# Antibody recognition of a polymerase nucleotidyl transferase domain-containing protein

The target is a polymerase nucleotidyl transferase domain-containing protein.

Target sequence: MITQKQINEVVEVIVSKFKPEKIILFGSYASGTPTEESDLDLLVIKDSDVPSRLQNREVRKVTSGLKIPIDVIVKTKNDFEKYKDIVGTIIYPANKFGRVVYESR

Starting antibody Fv, numbered sequentially along each chain: VH: QVQLVQSGAEVKKPGASVKVSCKASGYPFILSIMHWVRQAPGQGLEWMGRIKIYKDRTKYAPRLQDRVTMTRDTSTSTVYMELSSLRSEDTAVYYCARFSFNPDDDYWGQGTTVTVSS VL: DVVMTQSPLSLPVTLGQPASISCKSSQSLEDDIWGNMLHWFQQRPGQSPRRLIYKGSERDSGVPDRFSGSGSGTDFTLKISRVEAEDVGVYYCMQLKHSPTTFGQGTRLEIK

Predicted starting complex, target first:
């Protein structure tokens, strides 16, 4: 099982090295259905011109040393605002039923 | 309101397969997990496995893992459990269920009786 | 697999008297975030199971306050302060901390 200390470590590493605008925890740990094999599911929102797939790669690289099973999806701020109320992508359920664990000022 | 509605009773011969459906309504299906639990006549509850809908990921009880397959159809909010190479000891009531570590989050289907006899 | 051991397996009780059901796990069920990862279920004759207690000690809405859960780690207890006729059925503990999920054997509660 992933601990609260481990969740805090993942968030801190992403924030310090990637500097996102928002991080949303979703999936099993947000919905109260964790299992022994559950990943930590995070939606990371970064205001950037860099394509999301390249940012996904970078976030996975910066978190790989933590030895925590993490499923990270990075989306631009524009994509988040466009799709947060539209069913069809992971953005919608993460926005509606997830838990914000970091937000920049 | 949350409902889990299962398919009807099945009678099968040994060696056949059975596929039980569980249609969910009244909650966000894509983010959920569905368990399957069976109960042989006069016996206790046996966990068979679960499926995480969002990831389409399964975990099965070791005793059943070579014979059980769980799938989902997000367009119909339906989960399926298929058990192959049926034996007489597979005669049971099969339940789909959803439960979490949140208050009041406990929902069970009505049960599907599967009878395996020659 | 984590073994969940219930005792007694058969529990005849006089109406209005207390009942106590023990559940012991072969491994600790305590979790940093989720607390004790154990639920108690009631199955009345001919019905689907129904959760009474989650996280070892928390009652769901609509569950009478004569039901209480206690314990932690490996030792858990379900108590009924005054048994009523509607309490007849089988009671199961279930752990969700370790894969695979496992149930206790069940405790059949009957009225003497």

Every structure, gain, loss and neutral result described here is a computed estimate, not a measurement.

## The target's Ser31 to Asp39 segment and its neighbours

Owing to heavy-chain p.Phe101Gln + light-chain p.Ile33Phe, the complex is predicted to weaken greatly relative to the starting design. Originally, heavy-chain Phe101 rests on target Pro34 and forms a backbone-to-backbone hydrogen bond with Gly32, while light-chain Ile33 lies against target Thr3, Gln4 and Tyr29. The variant cannot be placed reliably on the target. Lost ring packing or added bulk could be responsible, and the starting design remains the current lead.

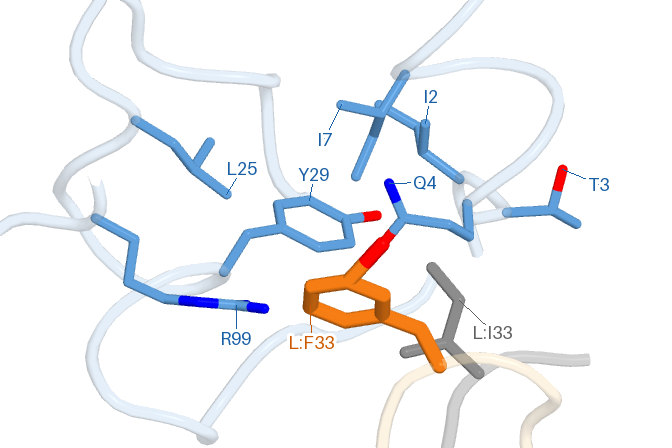
Light-chain p.Ile33Phe near target Thr3, Gln4 and Tyr29, with the old side chain gray, the new one orange and target residues blue. Dashes in these pictures mark polar contacts in a single prediction; some don't hold up in repeat predictions, and the text doesn't count them.

The binder carrying heavy-chain p.Arg57Lys roughly matches the current lead in predicted binding. Lysine preserves the salt bridge that arginine makes with target Asp39, and heavy-chain Lys59 gains contact with target Glu37. Either positive side chain appears to serve, and arginine stays.

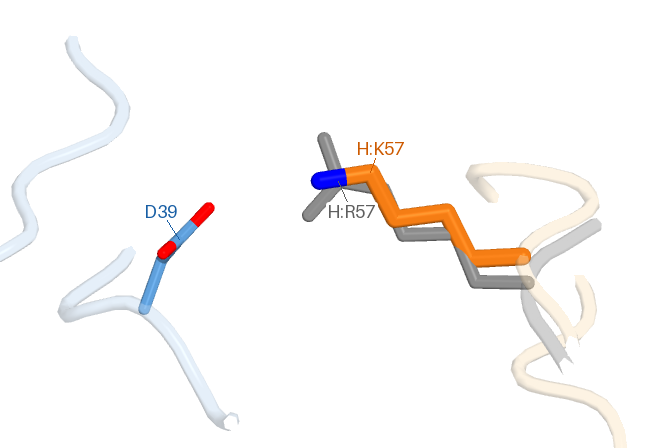
Heavy-chain p.Arg57Lys beside target Asp39.

Computed binding strength for heavy-chain p.Ile33Val + p.Asp105Glu is higher than for the current lead. At heavy-chain position 33, packing against target Thr33 gives way to a backbone hydrogen bond with it. Heavy-chain Glu105 grazes target Ser31, whereas the aspartate has no lasting contact.

Nearby, the backbone of heavy-chain Leu31 gains a hydrogen bond to target Ser31, although heavy-chain Lys52 loses its bonds to target Thr35 and Ser38. The smaller valine may let the backbone approach more closely, but neither replacement is tested alone. Both are carried forward.

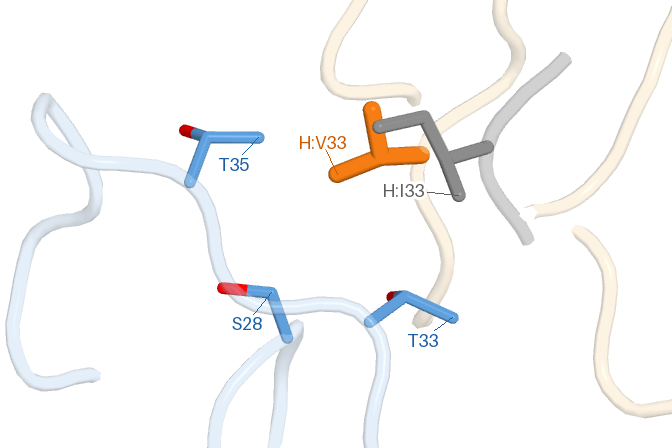
Heavy-chain p.Ile33Val among target Ser28, Thr33 and Thr35.

Light-chain p.Lys97Trp sharply weakens predicted binding. The lysine only brushes target Met1 and Glu36, yet tryptophan leaves the complex without a dependable arrangement and is discarded. Such faint contacts do not explain the size of the loss, though the bulky ring may be hard to accommodate.

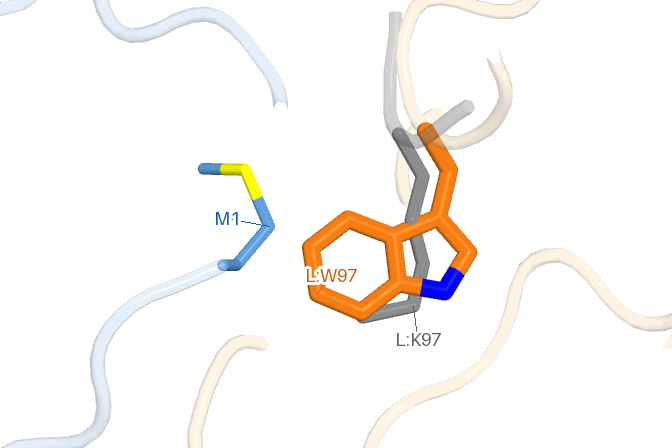
Light-chain p.Lys97Trp near target Met1, with the variant laid onto the earlier design's pose.

The binder next receives heavy-chain p.Val33Ala + p.Arg98Ile, and the predicted outcome is a decline. Alanine loses valine's backbone hydrogen bond to target Thr33. Heavy-chain Arg98 bonds to the backbone of target Ser31 and leans on Thr33, whereas isoleucine scarcely reaches Thr33. Both replacements seem to loosen the same short stretch, and neither is kept.

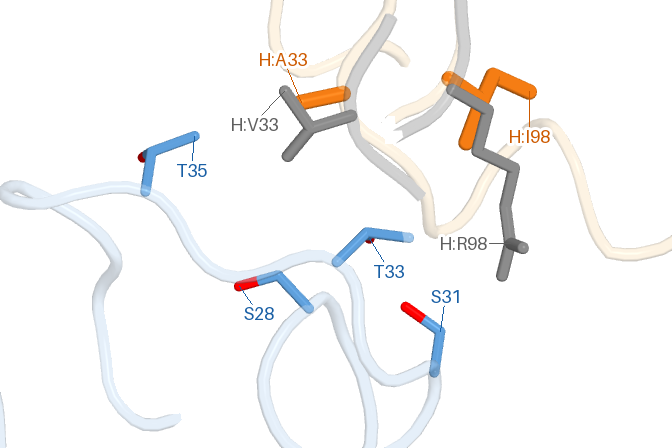
Heavy-chain p.Val33Ala + p.Arg98Ile with target Ser28, Ser31, Thr33 and Thr35.

With heavy-chain p.Arg50Lys + p.Arg98Ser, the modelled complex weakens greatly. Heavy-chain Lys50 retains the salt bridge to target Glu37 and adds a hydrogen bond to Thr35. Heavy-chain Ser98, however, loses arginine's hold on target Ser31 and Thr33, and heavy-chain Leu31 no longer bonds to target Ser31. The pair is rejected. The contacts suggest that position 98 needs arginine's reach and hydrogen-bond donors, although no variant isolates it.

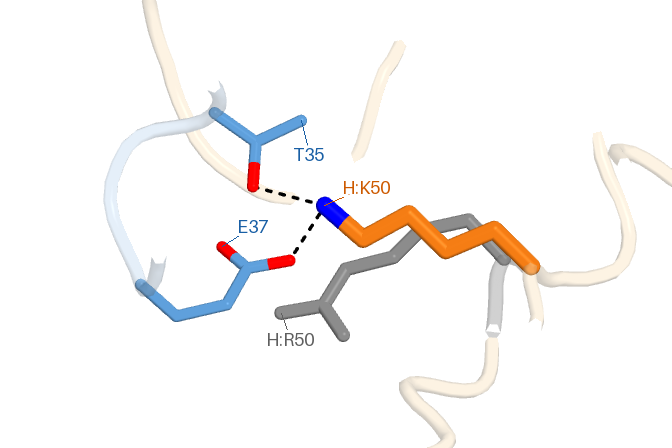
Heavy-chain p.Arg50Lys facing target Thr35 and Glu37.

## The light chain at the target's amino terminus

Carrying light-chain p.Ile33Thr, the binder falls far short of the current lead in predicted binding. Threonine makes a hydrogen bond to the backbone of target Gln4 but gives up isoleucine's packing against Thr3, Gln4 and Tyr29. Light-chain Asp32 also loses its own bond to that backbone. The variant thus appears to exchange one polar contact for another while sacrificing nonpolar surface, and isoleucine is retained.

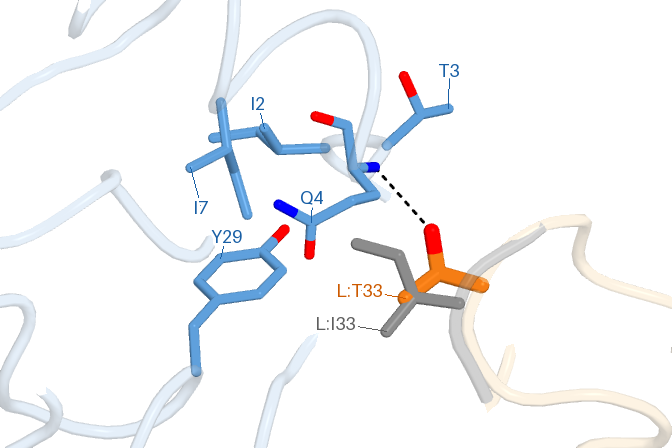
Light-chain p.Ile33Thr beside target Thr3, Gln4 and Tyr29.

Expected binding strength for heavy-chain p.Val33Thr + light-chain p.Ile33Val is lower than for the current lead. The heavy-chain threonine loses the backbone bond to target Thr33. The light-chain valine still meets target Thr3 and Gln4 but misses Tyr29, and light-chain Asp32 again releases the target Gln4 backbone. Valine's remaining packing may explain why this loss is milder than the preceding one. Neither replacement is adopted.

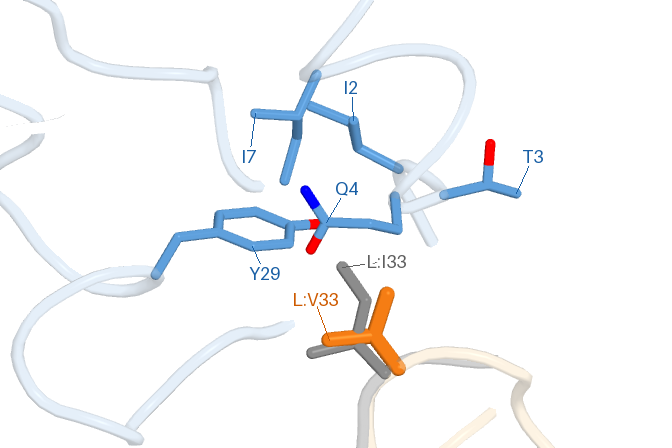
Light-chain p.Ile33Val with target Thr3, Gln4, Ile7 and Tyr29.

## The heavy-chain loops around target Phe26 and Ser31

Heavy-chain p.Tyr54Phe leaves predicted binding essentially unchanged. Either ring sits against target Phe26, Ile73 and Ile90, which suggests that the hydroxyl adds little on this hydrophobic surface. Heavy-chain Lys55 regains a salt bridge to target Asp39 without evident benefit, and the current lead keeps tyrosine.

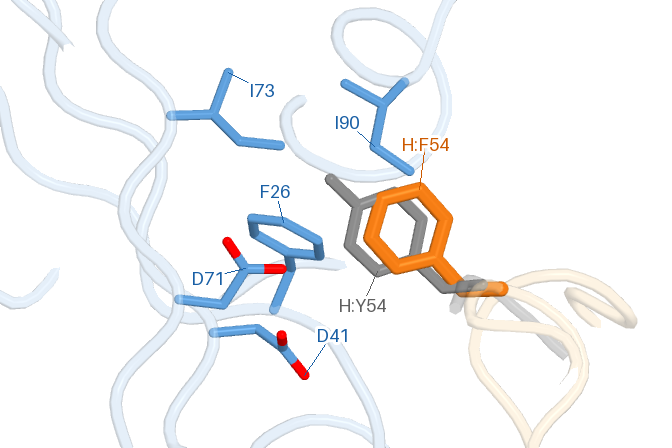
Heavy-chain p.Tyr54Phe against target Phe26, Ile73 and Ile90.

Heavy-chain p.Leu31Asp + p.Asn102Gly is introduced, and the computed outcome is a steep decline. In the current lead, heavy-chain Leu31 nestles against target Phe26, Pro93 and Phe97, while heavy-chain Asn102 bonds to the backbone of target Ser31. The variant has no credible bound arrangement and is dropped. Burying a charge among nonpolar residues is probably costly, and glycine removes a hydrogen-bonding side chain.

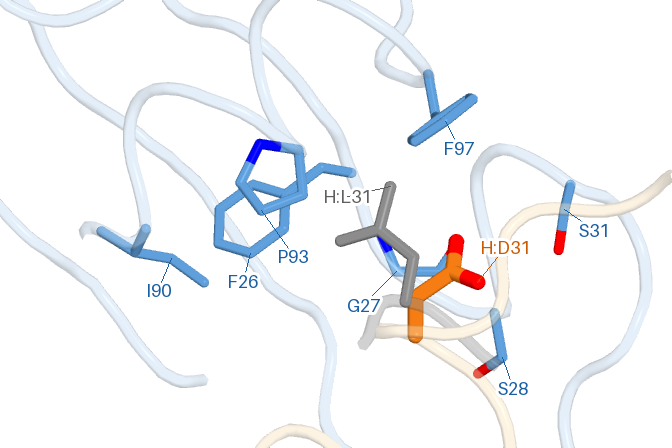
Heavy-chain p.Leu31Asp among target Phe26, Ile90, Pro93 and Phe97.

Owing to heavy-chain p.Lys59Leu + p.Asn102Pro, the complex is expected to weaken severely. Leucine removes a positive side chain lying against target Glu37. Proline removes the asparagine that bonds to target Ser31 and may also distort the loop. The modelled placement is too uncertain to distinguish these effects, and the current lead stands.

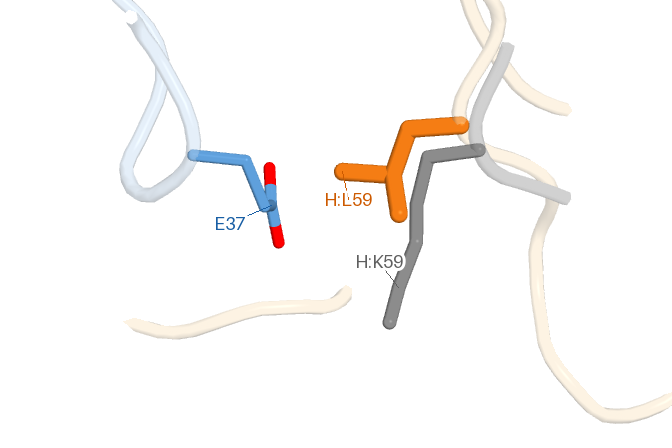
Heavy-chain p.Lys59Leu near target Glu37, with the variant superimposed on the earlier design's pose.

The binder bearing heavy-chain p.Leu31Thr + p.Asn102Gly greatly underperforms the current lead in predicted binding. Again, no trustworthy complex emerges. Threonine is uncharged, but it offers less nonpolar surface than leucine to target Phe26, Pro93 and Phe97. Because this rejected pair also replaces heavy-chain Asn102, the partner of target Ser31, the loss cannot be assigned to position 31.

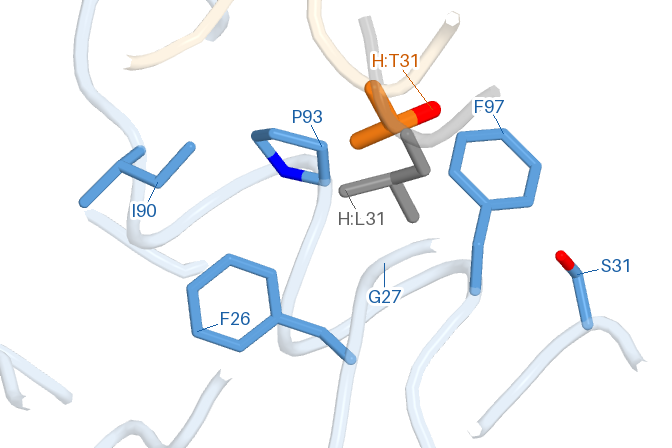
Heavy-chain p.Leu31Thr near target Phe26, Ser31, Pro93 and Phe97.

Modelled binding strength for heavy-chain p.Tyr54Phe + p.Ser100Gly is far below that of the current lead. The variant finds no reliable position and is set aside. Since p.Tyr54Phe alone is neutral, suspicion falls on the glycine or the combination. Heavy-chain Ser100 only skims target Ser31, Gly32 and Thr33, so its contacts explain little. Glycine may instead make the loop too flexible.

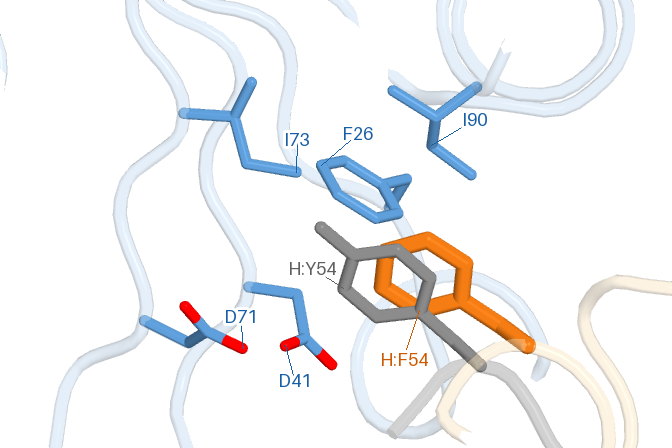
Heavy-chain p.Tyr54Phe with target Phe26, Asp41, Asp71, Ile73 and Ile90.

Heavy-chain p.Leu31Phe + light-chain p.Ser99Thr strengthens predicted binding. Phenylalanine preserves leucine's contacts with target Phe26, Pro93 and Phe97 and its backbone bond to Ser31, while extending to Gly27, Ile90 and Ala94. Light-chain Thr99 keeps serine's hydrogen bonds to target Glu36 and Glu37, with its packing shifted from the former to the latter. Fuller coverage of the hydrophobic patch is a plausible cause, although the replacements are not tested separately. Both enter the current lead.

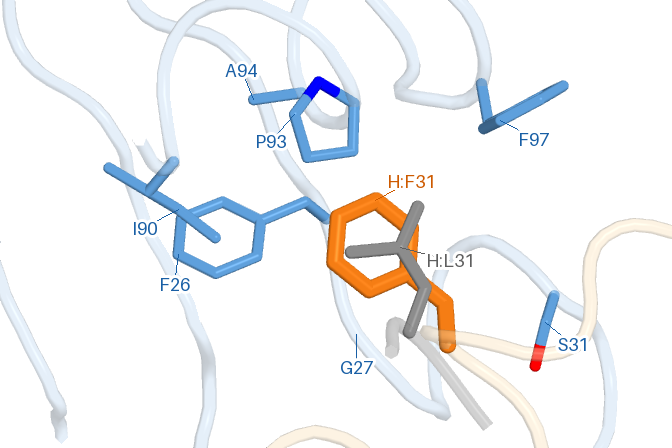
Heavy-chain p.Leu31Phe among target Phe26, Gly27, Ile90, Pro93, Ala94 and Phe97.

## The heavy chain along the target's Gly32 to Asp39 loop

The binder is given heavy-chain p.Phe101Met + p.Asn102Leu, and the expected result is a decline in binding. Methionine maintains phenylalanine's backbone bond with target Gly32 and its contact with Pro34. Leucine lies against target Gly32 but cannot supply asparagine's hydrogen bond to Ser31. That missing bond may account for the result, though methionine could also fit proline less well than a flat ring does. Neither is retained.

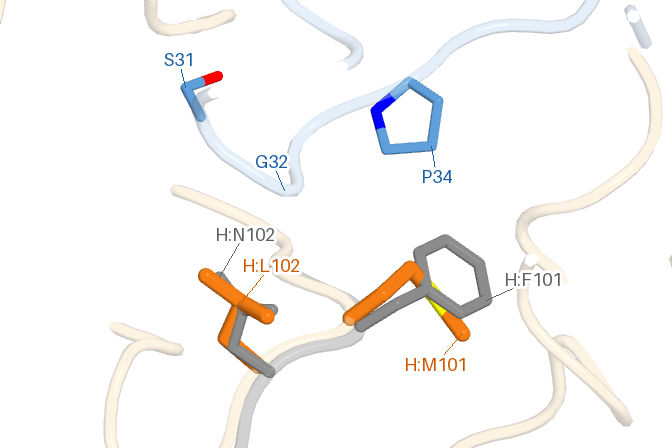
Heavy-chain p.Phe101Met + p.Asn102Leu beside target Ser31, Gly32 and Pro34.

With heavy-chain p.Ile30Val + p.Ser32His, the predicted complex becomes much weaker. Heavy-chain position 30 has only glancing contact with target Pro93 either way. Histidine presses on target Ser31, which the serine hardly meets, while neighbouring heavy-chain Val33 loses its backbone bond to target Thr33 and its packing against Thr35. The larger side chain may prop the surfaces apart, and the pair is discarded.

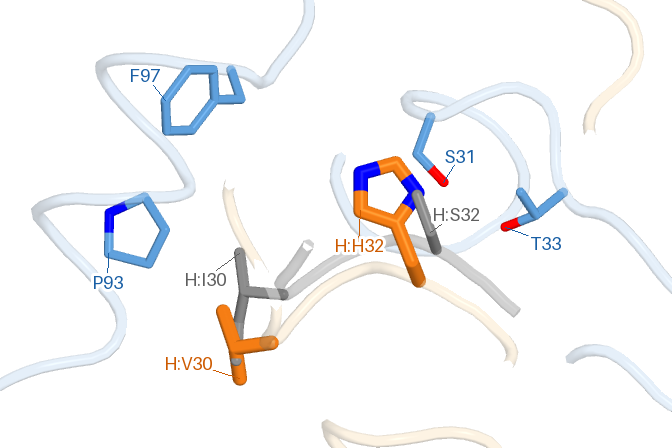
Heavy-chain p.Ile30Val + p.Ser32His with target Ser31, Thr33, Pro93 and Phe97.

The binder carrying heavy-chain p.Lys52Asp outperforms the current lead in predicted binding. Lysine hydrogen-bonds to target Thr35, Ser38 and the Glu37 backbone, whereas aspartate merely brushes Ser28 and Ser38. Neighbours partly take over: heavy-chain Arg50 meets target Thr35, and heavy-chain Arg57 bonds to the target Glu37 backbone.

Elsewhere, light-chain Ile33 loses contact with target Tyr29 and light-chain Thr99 loses its hydrogen bond to target Glu37, so contacts alone do not explain the gain. Aspartate may ease repulsion among heavy-chain Arg50, Lys55 and Arg57 and help orient them toward the target's acidic residues. The replacement is kept.

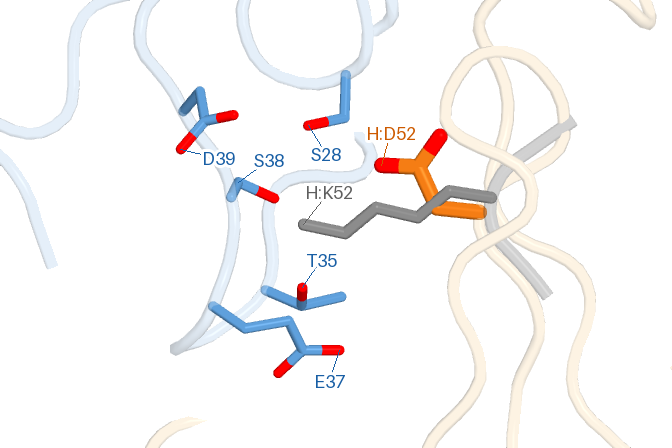
Heavy-chain p.Lys52Asp near target Ser28, Thr35, Glu37, Ser38 and Asp39.

## The interface as a whole

The best design overall carries heavy-chain p.Leu31Phe + p.Ile33Val + p.Lys52Asp + p.Asp105Glu and light-chain p.Ser99Thr. Its predicted binding is far better than the starting design's, and its interface is modelled with confidence.

Final sequence: VH: QVQLVQSGAEVKKPGASVKVSCKASGYPFIFSVMHWVRQAPGQGLEWMGRIDIYKDRTKYAPRLQDRVTMTRDTSTSTVYMELSSLRSEDTAVYYCARFSFNPDEDYWGQGTTVTVSS VL: DVVMTQSPLSLPVTLGQPASISCKSSQSLEDDIWGNMLHWFQQRPGQSPRRLIYKGSERDSGVPDRFSGSGSGTDFTLKISRVEAEDVGVYYCMQLKHTPTTFGQGTRLEIK

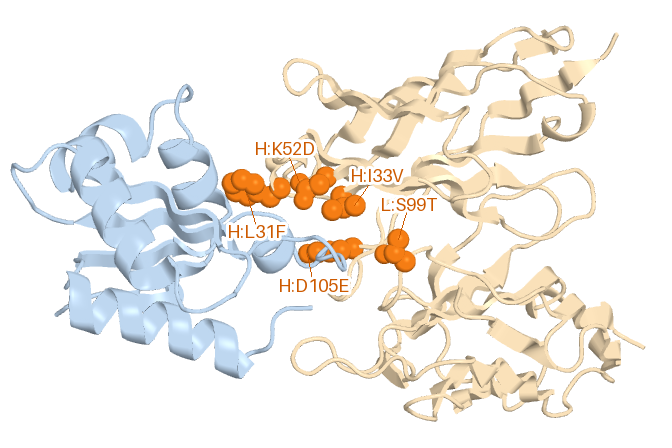
The whole final complex, with the target pale blue, the binder pale orange and side chains that differ from the start as orange spheres.

The predictions favour aromatic coverage of the target's hydrophobic patch around Phe26, Ile90, Pro93 and Phe97, using phenylalanine at heavy-chain position 31 and tyrosine or phenylalanine at 54. Against target Thr3 and Gln4, they favour nonpolar isoleucine at light-chain position 33.

Along target Ser31 to Pro34, the preferred designs combine backbone hydrogen bonds with close packing. These come from a compact valine at heavy-chain position 33, a long arginine at 98, and serine, phenylalanine and asparagine at 100 to 102. The target's acidic Glu37, Asp39, Asp41 and Asp71 are met by positive side chains at heavy-chain positions 50, 55 and 57, yet neighbouring position 52 is predicted to do better with aspartate than with lysine.

The predictions disfavour tryptophan at light-chain position 97 and threonine at light-chain position 33. With less certainty, because the evidence comes from paired replacements, they also argue against small polar residues at heavy-chain position 31, added bulk at 32, shorter side chains at 98, glycine at 100 and the loss of asparagine at 102.